Engineer: The target is an SDR family oxidoreductase from Actinomycetota, possibly just one domain of it: MILQNRFAGKVCIVTGAESGIGNATATRFAEEGAIVFGLGLDQTQGLSWQEDQQEKKRKVTFLKVDVSNQSEVKEAIEQIVKGQNRIDVLVNNAGVFDYHKIEDLTEDTWDRVMAVNVKSMYLTSKYCIPAMRPNGGAIINIASVHAFATMDSVPVYAASKGAVVALSRQMAIDYIQDGIRVNSVVVGGVNTAMSHKHASSLGKTLDELGFVQDPRVLGRTADPAEIAAGITYLASDDASFVVGSAFLIDGGLTANL

The starting binder is a nanobody: DVQLQESGGGSVQAGGSLTLSCTASGLVYRILQTGWYRQAPGKERELIATIARDGYTSYKDSVQGRFIITRDNTGDNTKSTVTLQMNRLKPEDTAVYYCNTIQEDYFRKTWGQGTRVTVSS

Here is the predicted structure of the unmutated complex.
Amino acid sequence: MILQNRFAGKVCIVTGAESGIGNATATRFAEEGAIVFGLGLDQTQGLSWQEDQQEKKRKVTFLKVDVSNQSEVKEAIEQIVKGQNRIDVLVNNAGVFDYHKIEDLTEDTWDRVMAVNVKSMYLTSKYCIPAMRPNGGAIINIASVHAFATMDSVPVYAASKGAVVALSRQMAIDYIQDGIRVNSVVVGGVNTAMSHKHASSLGKTLDELGFVQDPRVLGRTADPAEIAAGITYLASDDASFVVGSAFLIDGGLTANL
Amino acid sequence: DVQLQESGGGSVQAGGSLTLSCTASGLVYRILQTGWYRQAPGKERELIATIARDGYTSYKDSVQGRFIITRDNTGDNTKSTVTLQMNRLKPEDTAVYYCNTIQEDYFRKTWGQGTRVTVSS
């Protein structure tokens, strides 16, 4: 892949950066010259990623942050702003899954999913936006195909991802005059970075571990890097006319009935 | 795909304890959530405990405080074991217990064969 340095000197914040889409996205920003702050809960994985990237002469920092906790988010963002004096890109990727029928779903589980998947995007945006106004920038919120086409027994997960799409649309119109573009990414079917590490530890490819292709679509799930490519496009100046979009990256999953 | 093997069932007197195990093999890194269900004679199958990929747990009120779901976070990358520690068992806990996984491959579901638990008064 040819790196284009699209983000040289840009300050990028990615939540859930220690694994999956968040890790691929944070890595892609760093490859393109960004100063990257990855926020997440798994400090061991996060610091390992930080060390690997710093060995490649990339400017990355991992911060252990519970994104559903206002004081932790506030402190982390204020620290970044104090050191960098700007924020150019915010990627709200942190999220959790739940599977319960609505009558089996506890209030505590409902509150946790909504806090991590929805409130976190409000909290990070609340503290990032003042630092983003001087230069403009981009906010990308990771939603899911489940905001639009879903399955049995995921009421809180689906509701949370629908809320992400709605919140993104509202923020897009509220901050367009500040030069801040807000979009959501509607994701379906992704192989995580953990998938490749697991296959490599066994001396196998992902295909040899029996990844089943869906015949209705591209016949495979996405590599996290394929989602990261779309996220970094949306964050780039090439996406200057993309505002308030629910940008679908699902390999054709929801286009097929 | 993921395959599940349950073990640990049996008979116990009321007030006793049992530990159930659900060992997943295959594409275990794709598991988003593991759950324990049970089905008592003449009753519908009910979800009683879950553990998410990130370790978050949830329990039905009838087992809260008595049952503990945990996952082994170490060892073989080809296997994942989830246990259900059942304490202070009551006769009404008598059922066939099933483990189930939800996988990120389009939220594919996989079920275990079931293991019987009998609690005598």

How does it sit?

Analyst: All structures and outcomes here come from computation, not experiment. Numbering is sequential along each chain, not an antibody scheme.

The binder's L32, Q33 and I102 gather around the target's loop residues F97 and Y99, while its L47 and T50 meet target H100. CDR2 lies against the target's helical T109 and R112, and framework K60 pairs with target D104. CDR3 also reaches target H146, M151, D152, Y157 and T221.

Engineer: If we introduce D54E in the binder's CDR2, should we expect an improvement?

Analyst: No, expect no meaningful change. D54 forms a salt bridge with target R112. The longer glutamate gives that up and rests against target V96, while binder Y56 loses contact with target T109. This particular salt bridge seems dispensable, but the substitution is not kept.

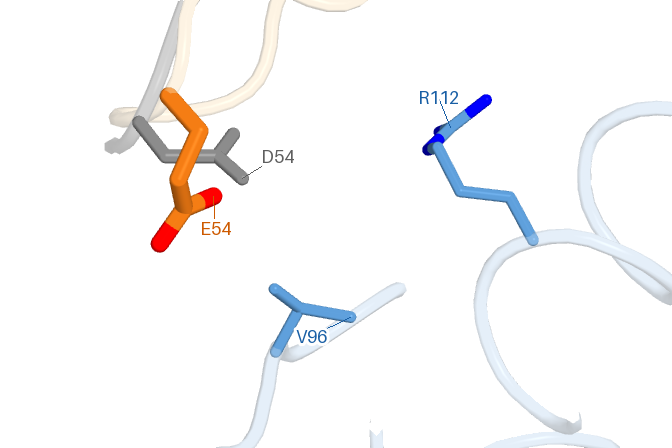
D54E near target V96 and R112, with the old side chain in gray, the new one in orange and target residues in blue. The close-ups each come from a single predicted structure, whose polar contacts are dashed; the text goes by what most predictions agree on, which may be fewer bonds.

Engineer: Might Y106S, in CDR3, be expected to bind more poorly?

Analyst: No, predicted binding is similar. The tyrosine leans on target T221, whereas serine makes no lasting contact, so the ring apparently contributes little. The parent sequence, our best design so far, stays unchanged.

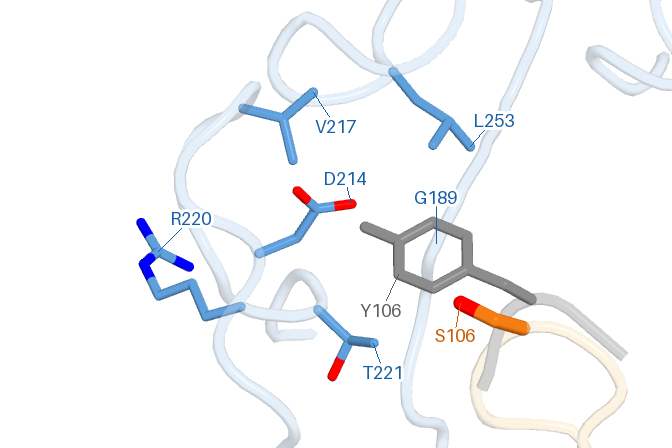
Y106S with target G189, D214, V217, R220, T221 and L253.

Engineer: With E104A, also in CDR3, is binding tightened or loosened?

Analyst: Greatly loosened, by the look of the prediction, and the variant cannot be placed reliably. Binder E104 only grazes target V190 and N191, which does not explain such a loss. Its charge or an influence on the loop's shape may matter. We keep the glutamate.

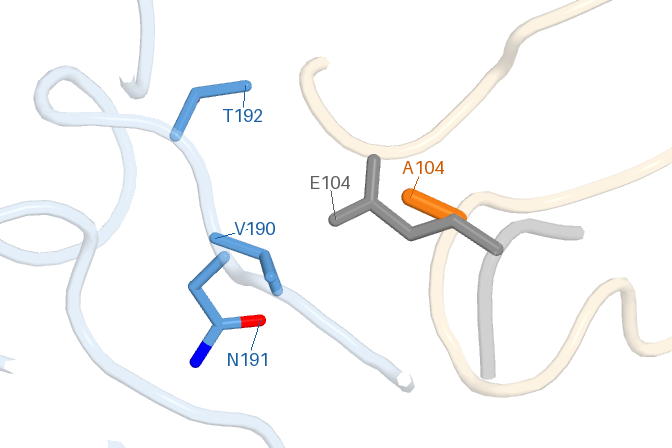
E104A beside target V190, N191 and T192.

Engineer: How does A52I, in CDR2, compare with the parent sequence in affinity?

Analyst: It is predicted to fall far short, with no dependable binding arrangement. A52 has no persistent target contact to lose. One possibility is that branched isoleucine needs more room than is available near the target's V96 to D98 loop. Alanine stays.

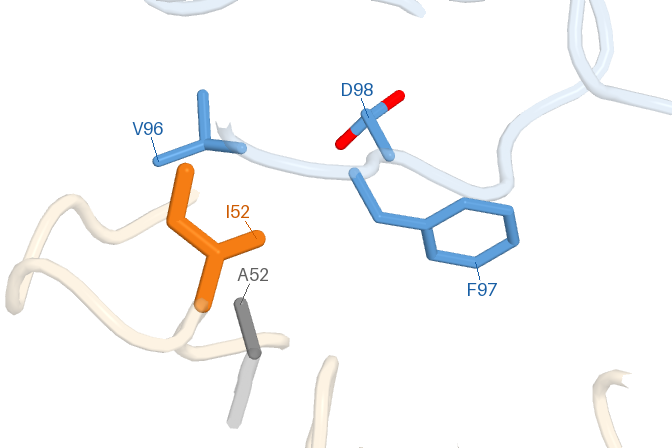
A52I next to target V96, F97 and D98.

Engineer: Should we expect D54W to improve the binder?

Analyst: No, expect a steep decline, and the variant's placement is uncertain. Tryptophan replaces the acid facing target R112 with a bulky neutral ring. Since glutamate is tolerated without the salt bridge, lost charge or added bulk is a likelier cause than that bond alone. We retain D54.

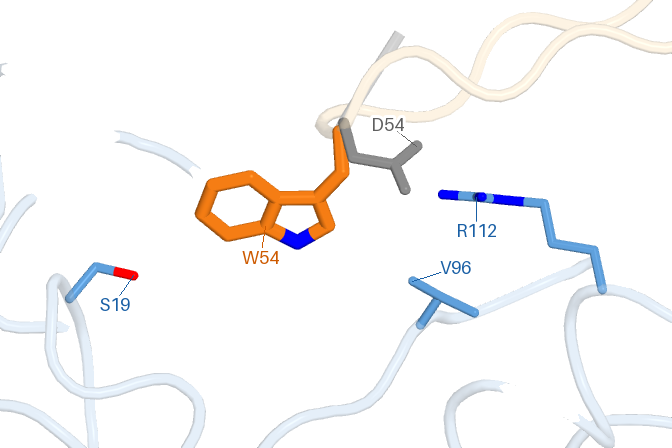
D54W, laid onto the earlier design's pose, with target S19, V96 and R112.

Engineer: Might K109R, in CDR3, weaken binding?

Analyst: Yes, poorer binding is expected, and no convincing pose emerges. The lysine lies along target Y99, hydrogen bonds to it and forms a salt bridge with target D152. Arginine preserves the charge, but its broad, flat tip may not fit the same arrangement. Lysine remains.

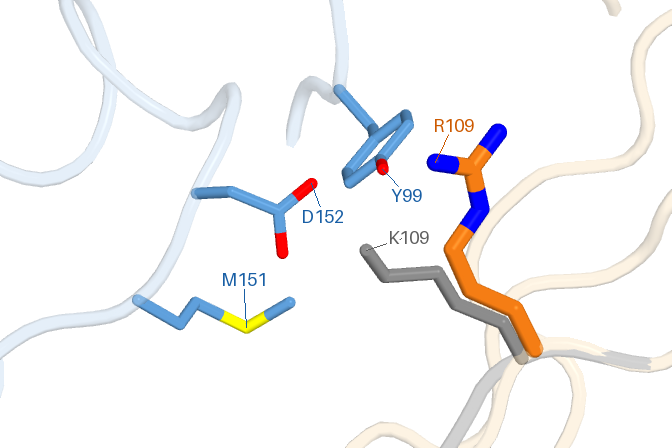
K109R, overlaid on the earlier design's pose, with target Y99, M151 and D152.

Engineer: Does Y56D, in CDR2, tighten or loosen binding?

Analyst: It loosens it sharply in the prediction, leaving the binder's position in doubt. Y56 rests on target T109 and R112. Aspartate could in principle pair with that arginine, but it removes the ring's broad surface and brings a negative charge near target D108. It is not carried forward.

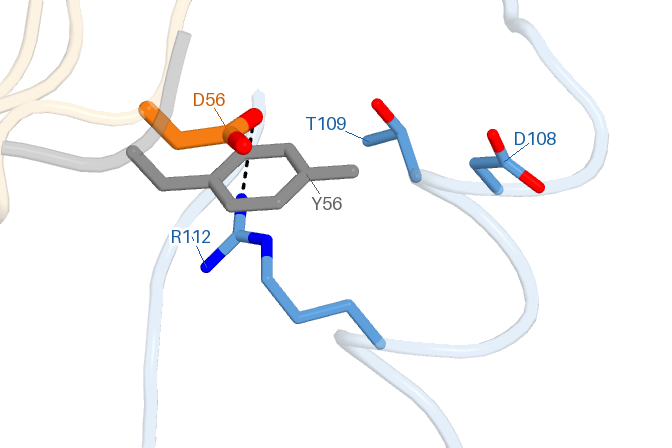
Y56D with target D108, T109 and R112.

Engineer: And how does Y56R compare with the parent sequence?

Analyst: It falls short in predicted affinity, though less severely than aspartate, and again the pose is unreliable. Arginine might complement target D108, but could repel target R112. With both charges faring poorly, I infer that this helical patch prefers an aromatic face. Tyrosine stays in the parent sequence.

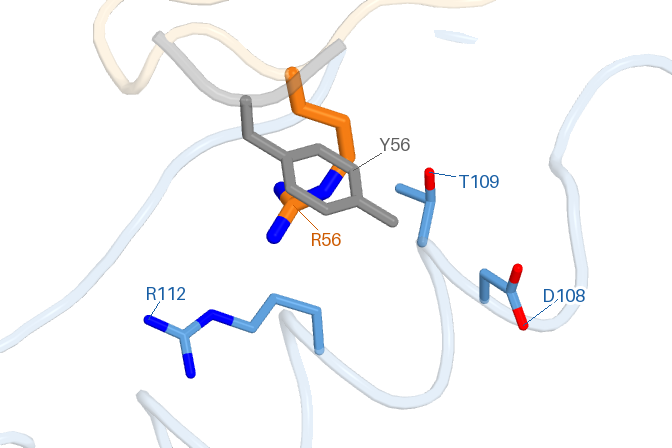
Y56R with target D108, T109 and R112.

Engineer: If we put F107K into CDR3, should we expect a gain?

Analyst: No, expect a large decline, with no trustworthy model of the complex. F107 nestles among target F97, H146, M151, V154 and Y157. Lysine would probably fill this largely hydrophobic pocket poorly and pay a price for burying its charge. We keep phenylalanine.

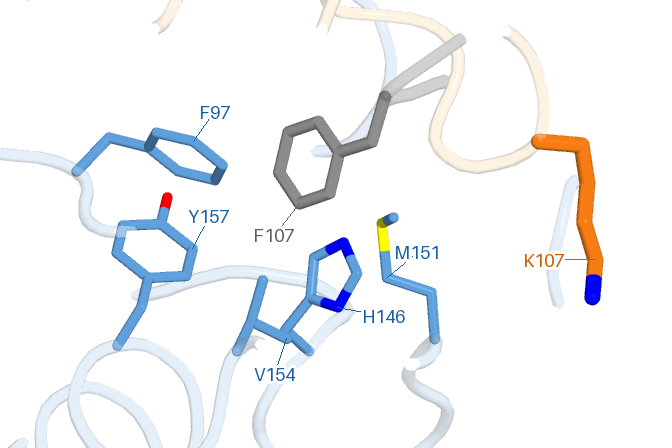
F107K, laid onto the earlier design's pose, among target F97, H146, M151, V154 and Y157.

Engineer: Might R30W, in CDR1, be expected to bind more poorly?

Analyst: No, it is predicted to bind better. Arginine only brushes target N191 and T221, whereas tryptophan settles against target T192 and A193. Binder L27 also gains contact with target L202, and binder D105 with target F211. The benefit could come from that packing or from removing the arginine, and this trial cannot separate them. R30W joins the parent sequence.

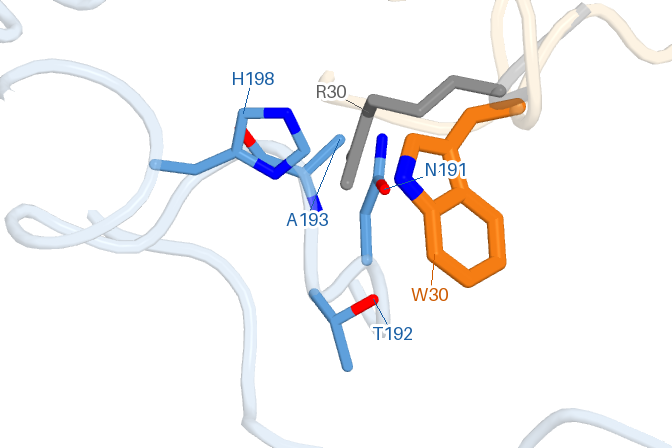
R30W near target N191, T192, A193 and H198, with the old binder laid onto the new pose.

Engineer: With D54G on that background, is binding tightened or loosened?

Analyst: Much loosened, going by the prediction, and the binder has no well-defined placement. Glycine removes the side chain that pairs with target R112 and may make CDR2 more flexible. Bulk cannot be the problem here. Taken with glutamate and tryptophan, this suggests that the position favors an acid, even without a direct salt bridge. D54 stays.

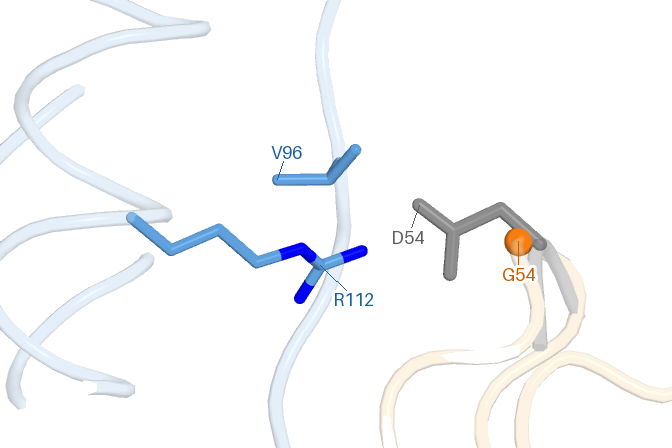
D54G, overlaid on the earlier design's pose, with target V96 and R112.

Engineer: How does Y56W compare with the parent sequence in affinity?

Analyst: It is predicted to outperform it. In the parent sequence, tyrosine lies against target T109 and R112 and hydrogen bonds to the T109 backbone. Tryptophan touches both, also hydrogen bonds to T109, and extends to target D108. Elsewhere, binder R108 picks up target V212, while binder L27 leaves target L202. A larger aromatic face plausibly covers the helix better, consistent with the losses for aspartate and arginine. Y56W is carried forward.

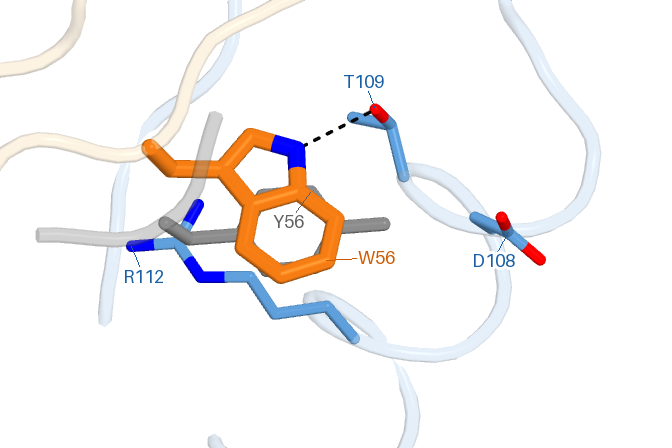
Y56W with target D108, T109 and R112.

Engineer: If we now introduce W30S, should we expect the binder to improve?

Analyst: Yes, an improvement is expected. In the current parent sequence, W30 hydrogen bonds to target N191 and sits against it and target A193, M194 and F211. Serine holds no stable target contact, so the contacts do not explain the gain. Evidently this position does not need a large ring, and the earlier benefit may owe something to losing arginine. S30 enters the parent sequence.

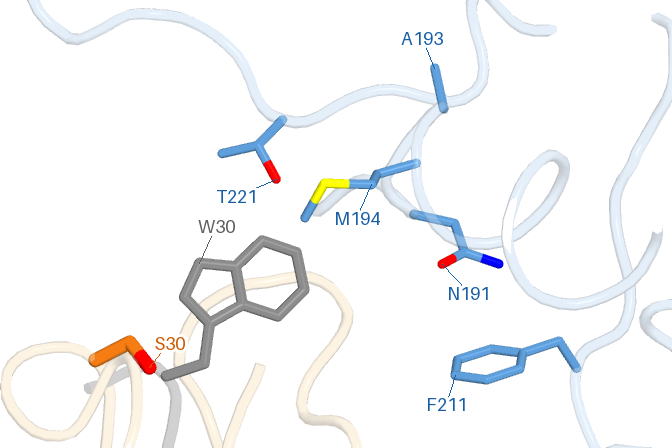
W30S with target N191, A193, M194, F211 and T221.

Engineer: Might L32F, in CDR1, bind more poorly?

Analyst: Yes, poorer binding is expected. Leucine and phenylalanine both lie against target F97, so the bigger ring gains no new partner. The contacts leave the decline unexplained, though leucine's shape may simply fit better. We keep L32.

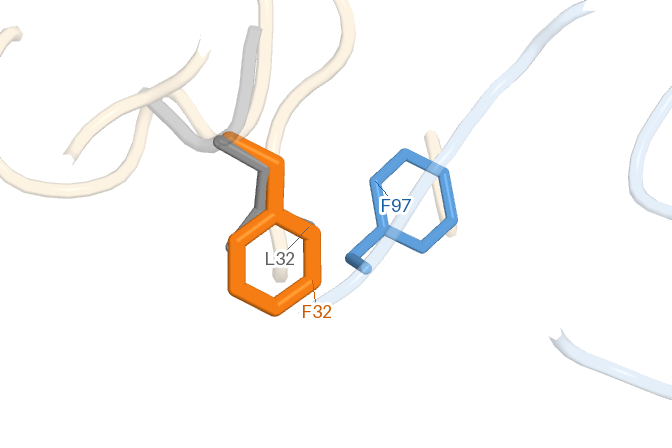
L32F beside target F97.

Engineer: Which design comes out best overall?

Analyst: The one carrying R30S and Y56W relative to the start: DVQLQESGGGSVQAGGSLTLSCTASGLVYSILQTGWYRQAPGKERELIATIARDGWTSYKDSVQGRFIITRDNTGDNTKSTVTLQMNRLKPEDTAVYYCNTIQEDYFRKTWGQGTRVTVSS

It is predicted to bind far better than the starting design, and its interface is modelled with confidence.

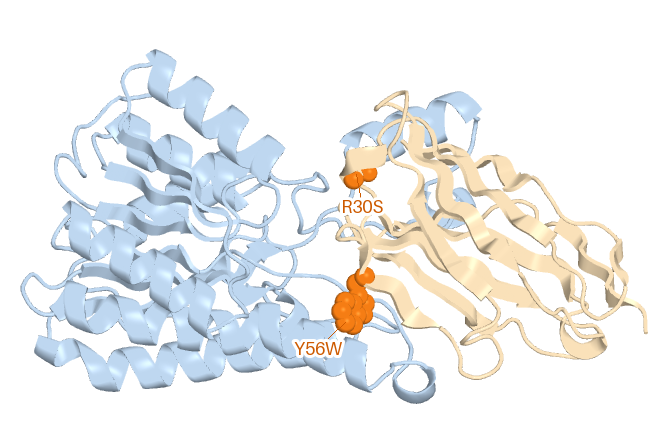
The whole final complex, with the target in pale blue, the binder in pale orange and the side chains that differ from the start as orange spheres.

Engineer: What does this target want from a binder?

Analyst: The predictions favor hydrophobic packing around target F97, supplied by binder L32, I102 and especially F107, which also meets target H146, M151 and Y157. They favor a large aromatic at binder position 56, with tryptophan the best tried, against target D108, T109 and R112. At binder position 109 they prefer lysine, bridging target Y99 and D152.

Binder Q33 hydrogen bonds to the target Y99 backbone, L47 and T50 hold target H100, and K60 pairs with target D104, though these positions are untested. Away from the main contacts, the predictions favor serine at binder position 30, alanine at 52, an acid at 54 and glutamate at 104, while 106 tolerates serine.

In the binder, they argue against charged residues at 56, lysine at 107, arginine at 109 and extra bulk at 32 or 52. They also caution against assuming that a residue with little target contact is free to change.